# Mutating a nanobody against iron-regulated protein A

A lone tryptophan sits in a loop of the surface studied here, among helices rich in aspartate and glutamate. The target is iron-regulated protein A (IrpA) from Synechococcus elongatus, and the binder is a nanobody with three binding loops, CDR1 to CDR3. Nothing is measured in a laboratory: every structure and outcome is a computed prediction.

Target sequence: LITNQTIQGFVDQVVVPSYVSVAAGATQLEQALQTYQQAPTAANLEAARQAWRVARDRWEQTECFAFGPADSEGFDGAMDTWPIDRQGLKTAAAQPVEQREDSRKGFHAIEELLFAATEPTLSDRQHLVILATDLTKQAQGLVTRWQQASDQPAYRSVLLSAGSTDSAYPTLNAAGTEIVQGLVDSLSEVASEKIGGPLETQEPDRFESFVSRNTLSDLRNNWTGAWNVYRGQRSDGVAAGSLQQRLQQQHPVIAQQLDQQFATARQALWAIPEPIETNLASPRGKVAVLTAQTAIAAVSDTLERQVLPLVQ

Starting nanobody: EVQLVESGGGLVQPGGSLRLSCAASGFTFSSYAMGWFRQAPGQEREFVALISRSGGYTDYSDSAKGRFTISRDNAKNTVYLQMNSLKPEDTGVYFCAAKRGYSYYPTPASYDYWGQGTQVTVSS

Predicted complex (target, then binder):
């Protein structure tokens, strides 16, 4: 099922461009926060908030391939730890950011200072620039870890050399298992934890991006990231050698089921009224959220029960 | 089926050392982060140590730092816990656990698979 073309397309058409896009978004957020610090107008505040949402969108499309350096080398922790330590964040402005616990930096620390009050204070504006500079550094570091060797090989090289004695992936199927498991884990987490937790408890502040009301966008971007991995590219169409194309050729019934399940999940996610945080309480919102949860779980279940065995 | 089988526990005097092993089967070991937890009678399972899939990242509880070392051998599908300078407070059942994902949050609920545990007793 998995070929060298499959792995190369995954890395070069999806993963690396996605992390480059995250780094560009983080840079734009940093610039917007610098501008806001220097000229704290309502327009500049809104531009900074929008830049955060754009950077967040790009980051949330990378969730299903966090199995590499993002997870194992602390980038995900530094960039995306939630919940944050709100009290510690308020007192942390004097602490060098590189020495802070993950709960006092990253996307959600920026989210707190940028969105929780109607307007950030002077101290908050200074602190936001420090946090955004660190976020940019982490995002650029992640790109570097995928593309450049240092005391460890570039992760691109680890995946592209699958089956050689120098790779952590002893076979092409080992790399394929990692890719498919990443899809399963990401979509399963969306259904069971990101949606399931707040739905079960009826506590809207259990949504990860409650402070900015951005959780529905996060979930839609998680779906988009998984879709891009499945299709082997970030643009429309089906990439040659992609998981989708290989399944269409070798297991067309499974491919047809997955294609339909992805489409059903997308329709359900986009039907949820915005913001999910305030609409969870309404009967219409609850039905929409439950429908999306079920549809996303179905994608994950088919990947786990029917696709994983084909790459193992 | 997934199996995690711990070994190397036993009775040791304070200040002594033990090396725990956990042999894994039924899943792609190199795709999982591994952790050690411990449980004293009547208490909840307590995080001891974790190691990333490649072994490049490790983390320890405050009580384990400086005394315990987690390591892994992906060729042998085995994770280890070297425990030095053992104290009576280290007594308990030690569990090996495996998790898939991109967060190394040290709670039992985040782990997918568990071993049956091995007893460590530190007494004079």
């Amino acid at each position: 099922l998995i070929t060298n073309q499959t792995i190369q397309g995954f890395v070069d058409q999806v993963v690396v461009p996605s992390y480059v896009s995250v780094a560009a978004g983080a840079t734009q957020l940093e610039q917007a926060l610098q501008t806001y610090q220097q000229a704290p107008t309502a327009a500049n505040l809104e531009a900074a908030r929008q830049a955060w949402r754009v950077a967040r969108d790009r980051w949330e499309q990378t969730e299903c391939f966090a199995f590499g350096p993002a997870d194992s080398e602390g980038f995900d922790g530094a960039m995306d730890t939630w919940p944050i330590d709100r009290q510690g964040l308020k007192t942390a402005a004097a602490q060098p950011v590189e020495q802070r616990e993950d709960s006092r930096k990253g996307f959600h620390a920026i989210e707190e200072l940028l969105f929780a009050a109607t307007e950030p204070t002077l101290s908050d504006r200074q602190h936001l620039v420090i946090l955004a500079t660190d976020l940019t550094k982490q995002a650029q570091g992640l790109v570097t870890r995928w593309q450049q060797a240092s005391d460890q090989p570039a992760y691109r090289s680890v995946l592209l050399s699958a089956g050689s004695t120098d790779s952590a992936y002893p076979t092409l199927n080992a790399a394929g298992t990692e890719i498919v498991q990443g899809l399963v884990d990401s979509l399963s987490e969306v259904a069971s934890e990101k949606i399931g937790g707040p739905l079960e408890t009826q506590e809207p502040d259990r949504f990860e991006s409650f402070v900015s009301r951005n959780t529905l966008s996060d979930l839609r971007n998680n779906w988009t990231g998984a879709w891009n991995v499945y299709r082997g590219q970030r643009s429309d169409g089906v990439a040659a050698g992609s998981l989708q194309q290989r399944l269409q050729q070798q297991h067309p019934v499974i491919a047809q089921q997955l294609d339909q399940q992805f489409a059903t999940a997308r329709q359900a996610l986009w039907a949820i009224p915005e913001p999910i945080e305030t609409n969870l309480a309404s009967p219409r919102g609850k039905v929409a959220v439950l429908t999306a949860q079920t549809a996303i779980a179905a994608v994950s279940d088919t990947l786990e029960r029917q696709v994983l065995p084909l790459v193992q | 089926e997934v199996q995690l089988v711990e070994s190397g526990g036993g009775l040791v005097q304070p200040g002594g050392s033990l090396r725990l092993s956990c042999a894994a089967s039924g899943f792609t070991f190199s795709s999982y982060a591994m952790g050690w937890f411990r449980q004293a009678p009547g208490q909840e399972r307590e995080f001891v140590a974790l190691i990333s899939r490649s072994g490049g990242y490790t983390d320890y509880s405050d009580s384990a730092k400086g005394r315990f070392t987690i390591s892994r051998d992906n060729a042998k599908n085995t994770v280890y816990l070297q425990m030095n300078s053992l104290k009576p407070e280290d007594t308990g059942v030690y569990f090996c656990a495996a998790k898939r994902g991109y967060s190394y949050y040290p709670t039992p609920a985040s782990y997918d698979y568990w071993g049956q545990g091995t007893q460590v007793t530190v007494s004079s």

Numbering is sequential along each chain, rather than by an antibody scheme. Each variant is built from and compared with the parent sequence, the best nanobody so far.

## 1. Positions 31 and 53

Serine 31 to tyrosine in CDR1 and arginine 53 to asparagine in CDR2 alter a starting design that has no reliable pose. The variant is just as unlikely to bind, by the model, and is dropped. Its placement also remains too uncertain to interpret.

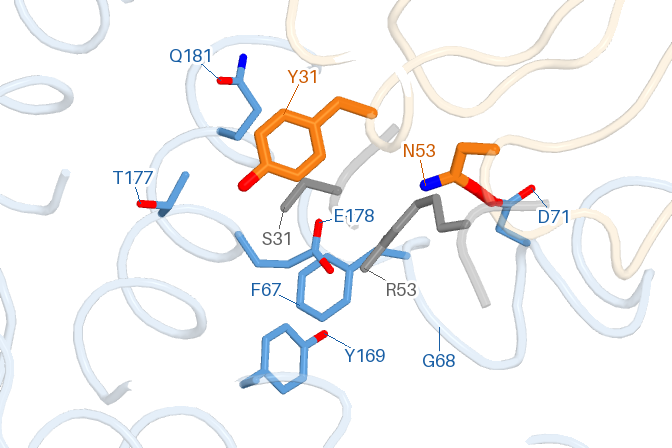
Arginine 53 to asparagine and serine 31 to tyrosine (old side chains gray, new orange), with target Asp71, Thr177 and Glu178 in blue. Only one of the repeated predictions is pictured each time, with dashes for its possible hydrogen bonds; some don't hold up in repeat predictions, and the text doesn't count them.

## 2. Positions 31, 57 and 103

Serine 31 to tyrosine now accompanies tyrosine 57 to serine in CDR2 and serine 103 to lysine in CDR3, none with established contacts. Predicted affinity is higher, and this becomes the parent sequence.

Tyr31 rests against target Thr177, while Ser57 grazes the surface around Gly74. Lys103 forms salt bridges to target Asp80 and Glu208, despite the nearby positive charges of Arg56 and Lys194. Charge pairing may help anchor CDR3, although no mutation is isolated.

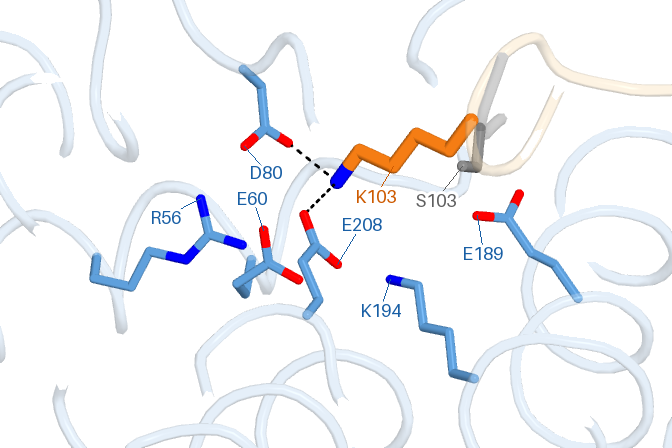
Serine 103 to lysine near target Asp80 and Glu208, with the old binder superimposed on the new pose.

## 3. Positions 54, 57 and 107

The mutations are serine 54 to tyrosine, serine 57 to lysine and threonine 107 to glutamate. In CDR2, Ser54 hydrogen-bonds to target Asp71 and Ser72, and Ser57 makes only light contact. Thr107 in CDR3 brushes target Arg206.

The model finds binding less likely, so the parent sequence stays. No dependable pose emerges to explain why.

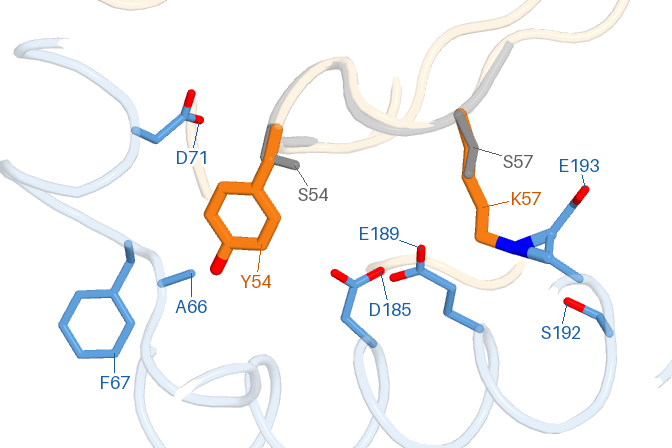
Serine 54 to tyrosine and serine 57 to lysine, with target Asp71 and Glu189 and the old binder overlaid on the new pose.

## 4. Positions 101, 103 and 108

CDR3 receives glycine 101 to serine, lysine 103 to serine and proline 108 to serine. Of these, only Lys103 has steady contacts, including its salt bridges. Predicted affinity is lower, and the variant is discarded. Its pose is uncertain, with lost charge pairing and altered loop shape both possible causes.

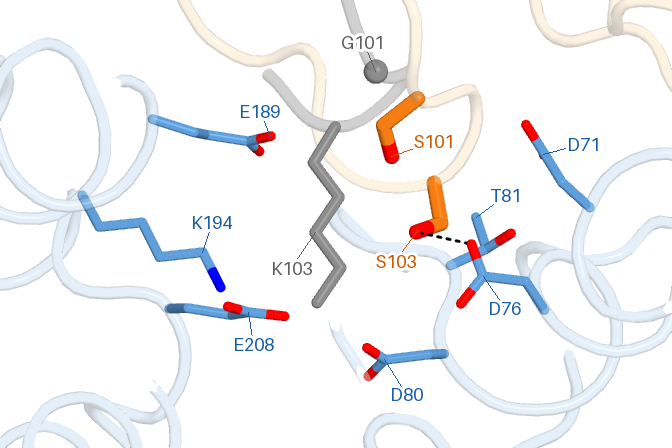
Lysine 103 to serine and glycine 101 to serine, with target Asp76, Asp80 and Glu208.

## 5. Positions 57 and 102

Serine 57 to histidine and tyrosine 102 to histidine replace a lightly engaged residue and a CDR3 ring lying against target Asp76. Predicted affinity hardly moves, and the parent sequence is retained. The variant cannot be placed reliably, so contacts do not explain the tie.

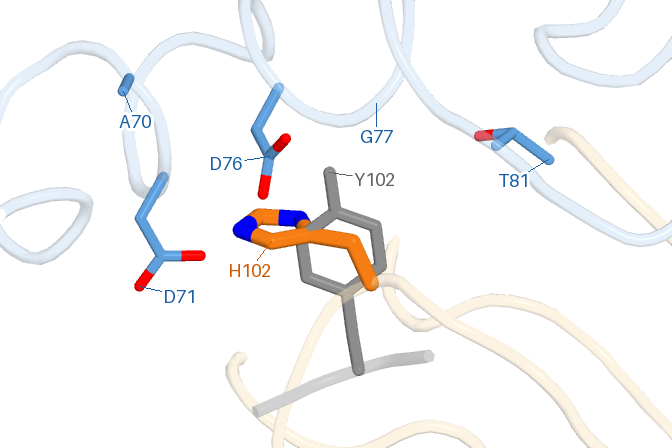
Tyrosine 102 to histidine, with target Asp71, Asp76 and Thr81.

## 6. Positions 103 and 108

Lysine 103 to histidine replaces the partner of target Asp80 and Glu208, while proline 108 to serine alters a residue without steady contacts. By the model, binding is about equally likely, and neither mutation is kept.

His103 hydrogen-bonds to target Asp80 and Glu189 and lies against Glu63; Ser108 finds no partner. Hydrogen bonds to this acidic cluster may compensate for the lost salt bridges.

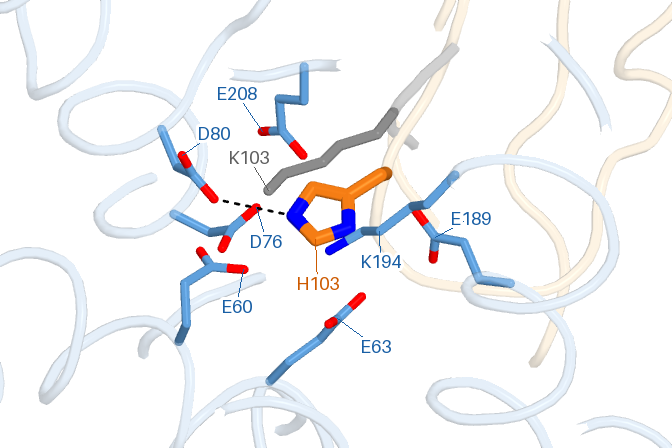
Lysine 103 to histidine, with target Glu63, Asp80 and Glu189.

## 7. Positions 28 and 54

Threonine 28 to isoleucine changes an unengaged CDR1 residue, and serine 54 to tyrosine replaces the side chain bonded to target Asp71 and Ser72. The variant is more likely to bind, by the model, and both mutations carry forward.

Ile28 remains unengaged. Tyr54 keeps the backbone hydrogen bond to Asp71 and lies across Asp71 and Ser72. The backbones of binder Arg53 and Gly56 also bond to Asp71, and Tyr102 reaches target Cys64. The gain may reflect better seating of both loops.

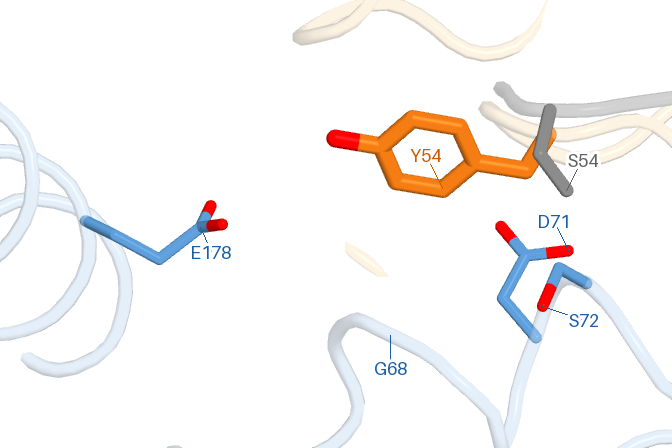
Serine 54 to tyrosine, with target Asp71, Ser72 and Glu178.

## 8. Positions 52, 99, 100 and 102

This variant combines serine 52 to asparagine in CDR2 with lysine 99 to leucine, arginine 100 to glutamine and tyrosine 102 to alanine in CDR3. Ser52 hydrogen-bonds to target Asp71, Lys99 touches Glu193, and Arg100 pairs with Asp185 and Glu304. Tyr102 nestles against target Cys64, Ala66, Phe67 and Gly182.

Predicted affinity is far lower, and the parent sequence stands. No reliable pose remains. Removing positive charges and a well-packed ring plausibly undermines CDR3, but individual contributions cannot be separated.

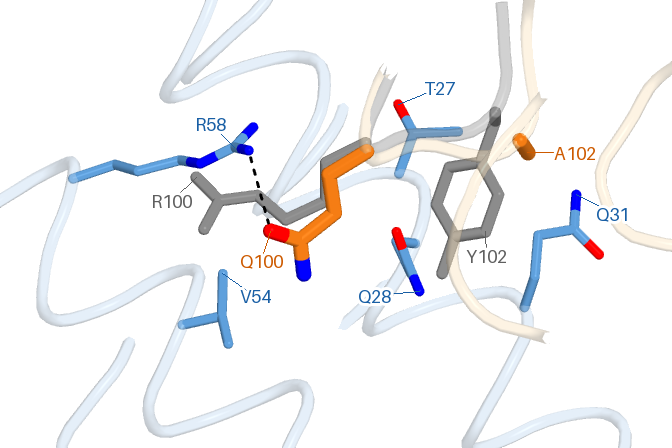
Tyrosine 102 to alanine and arginine 100 to glutamine, with target Gln28, Val54 and Arg58 and the old binder overlaid on the new pose.

## 9. Positions 28, 30, 54, 57 and 107

Here the mutations are isoleucine 28 to threonine, serine 30 to aspartate, tyrosine 54 to arginine, serine 57 to glutamine and threonine 107 to tyrosine. Tyr54 covers target Asp71 and Ser72, Ser57 skims the region around Gly77, and the others lack steady contacts. Higher predicted affinity makes this the new parent sequence.

Arg54 forms a salt bridge to target Glu178, Gln57 hydrogen-bonds to Thr81, and Tyr107 leans on Arg206. Thr28 and Asp30 stay unengaged. Binder Arg53 gains a salt bridge to Asp185, though Tyr31 leaves Thr177. Longer reach and complementary charge may both contribute.

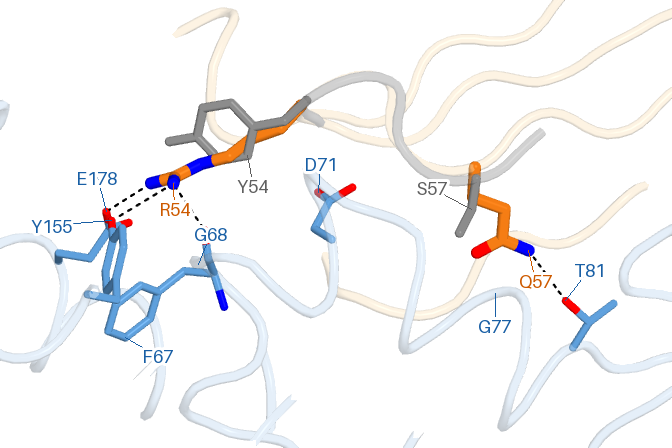
Tyrosine 54 to arginine and serine 57 to glutamine, with target Asp71, Thr81 and Glu178.

## 10. Positions 31, 54 and 107

Tyrosine 31 to tryptophan, arginine 54 to serine and tyrosine 107 to tryptophan replace residues contacting target Gln181, Glu178 and Arg206, respectively. The model makes this variant far more likely to bind, and all three mutations are kept.

Trp31 spans target Thr177, Glu178 and Gln181, while Trp107 covers Trp82, Pro83 and Arg206. Ser54 gives up the salt bridge but restores side-chain hydrogen bonds to Asp71 and the Ser72 backbone, and Gln57 shifts to bond with Asp71. Broader aromatic packing and a closer polar fit probably act together.

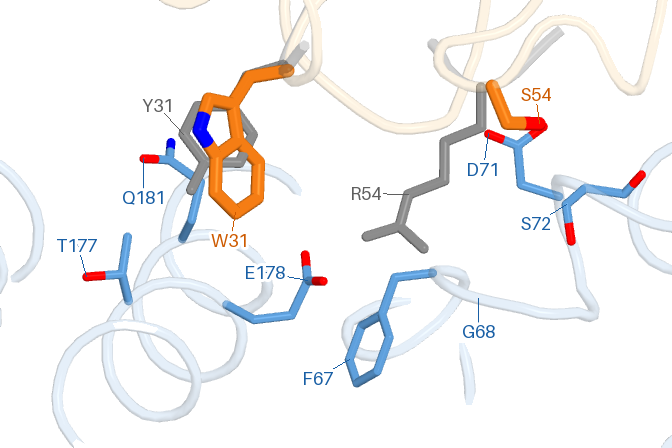
Arginine 54 to serine and tyrosine 31 to tryptophan, with target Asp71, Ser72, Thr177 and Gln181.

## 11. Position 58

Threonine 58 to lysine alters a CDR2 residue with no lasting target contact. Predicted affinity is essentially unchanged, and threonine stays. Lys58 also lacks a partner, suggesting that positive charge helps little unless it reaches an acidic group.

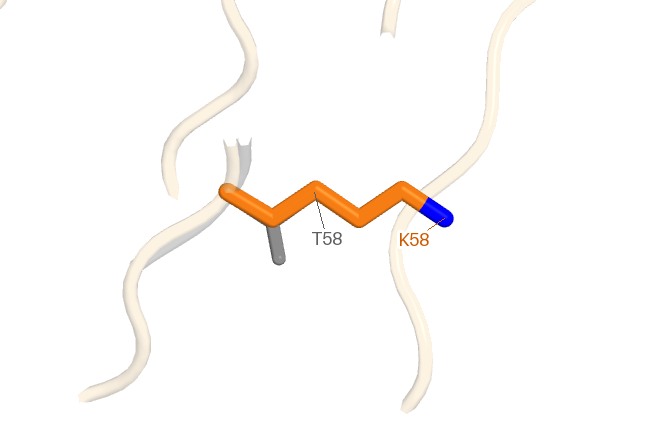
Threonine 58 to lysine, with no target residue near enough to draw.

## 12. Positions 31, 54 and 57

The variant carries tryptophan 31 to tyrosine, serine 54 to arginine and glutamine 57 to serine. Trp31 lies along the target helix bearing Thr177, while Ser54 and Gln57 bond to Asp71. Predicted affinity is slightly lower, so the parent sequence remains.

Tyr31 touches only target Gln181, and Ser57 bonds only to the Gly77 backbone. A salt bridge from Arg54 to Glu178 and new backbone bonds to Asp71 may cushion these losses.

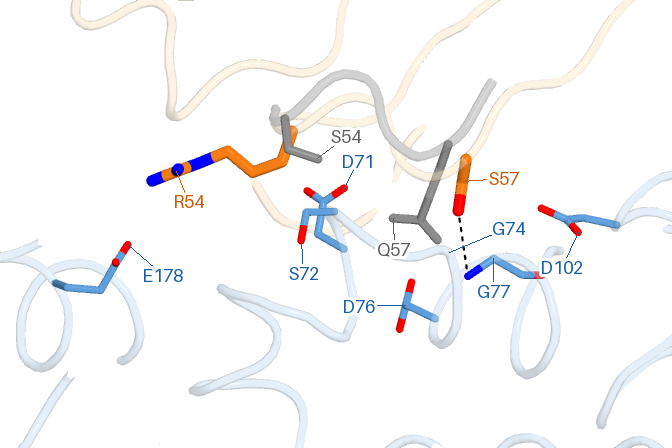
Glutamine 57 to serine and serine 54 to arginine, with target Asp71, Gly77 and Glu178.

## 13. Position 53

Arginine 53 to asparagine removes a side chain that forms a salt bridge with target Glu178. By the model, binding is far less likely, and arginine is retained.

Asn53 hydrogen-bonds to target Asp71 instead, while binder Ser52 loses its own bond there and Trp31 parts from Thr177 and Gln181. This isolated mutation shows the importance of Arg53, whose charge and length probably hold the neighboring contacts in place.

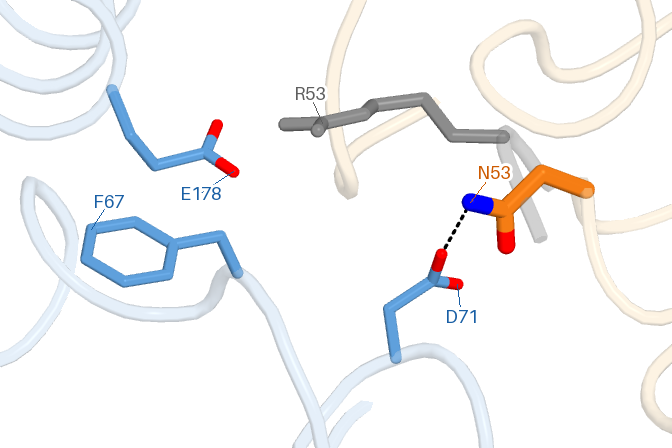
Arginine 53 to asparagine, with target Phe67, Asp71 and Glu178.

## 14. Positions 54, 57 and 107

Serine 54 to arginine and glutamine 57 to serine replace partners of target Asp71, and tryptophan 107 to tyrosine shrinks the ring against Trp82, Pro83 and Arg206. The result is slightly lower predicted affinity, and the variant is set aside.

Tyr107 retains only target Arg206, Ser57 no longer reaches Asp71, and Arg54 forms no salt bridge. Reduced packing and lost hydrogen bonds could each explain the decline.

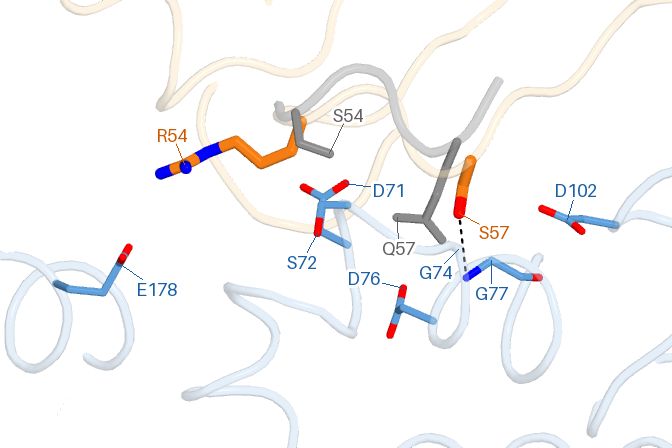
Glutamine 57 to serine and serine 54 to arginine, with target Asp71, Ser72 and Gly77.

## What the predictions favor

Variant 10 is the best overall, with far higher predicted affinity than the start and a confidently modelled interface. It differs from the start by Asp30, Trp31, Gln57, Lys103 and Trp107.

Final sequence: EVQLVESGGGLVQPGGSLRLSCAASGFTFDWYAMGWFRQAPGQEREFVALISRSGGQTDYSDSAKGRFTISRDNAKNTVYLQMNSLKPEDTGVYFCAAKRGYKYYPWPASYDYWGQGTQVTVSS

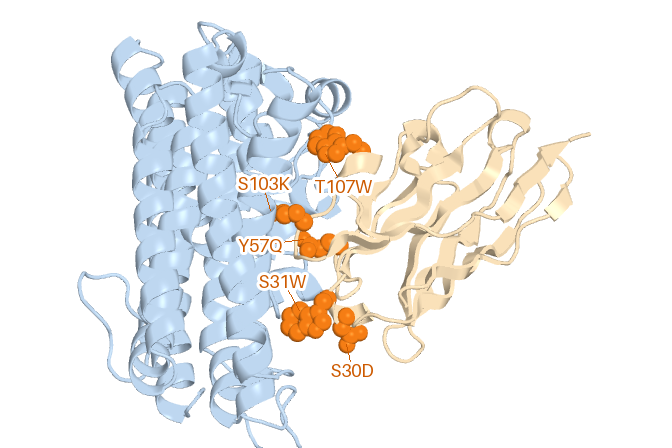
The final complex, with the target pale blue, the binder pale orange and side chains that differ from the start as orange spheres.

The predictions favor positive side chains that reach specific target acids. The clearest case is binder Arg53 at Glu178. In CDR3, Lys99 pairs with Glu189, Arg100 with Asp185 and Glu304, and Lys103 with Asp76 and Asp80, although histidine appears tolerated at 103 in an earlier parent sequence.

Around target Asp71, they favor neutral hydrogen-bond donors: binder Ser52, Ser54 and Gln57. Position 54 also accommodates tyrosine or arginine in some backgrounds. Binder aromatics supply the packing, with Trp31 on the Thr177 helix, Tyr102 beside Phe67, and Tyr105 and Trp107 against the target's Trp82.

The model disfavors replacing Arg53 with a short neutral residue or stripping CDR3 of charges and Tyr102 together, and it gives no reward for an unpaired lysine at 58. Because most mutations come in groups, the preferences at other individual positions remain inferences.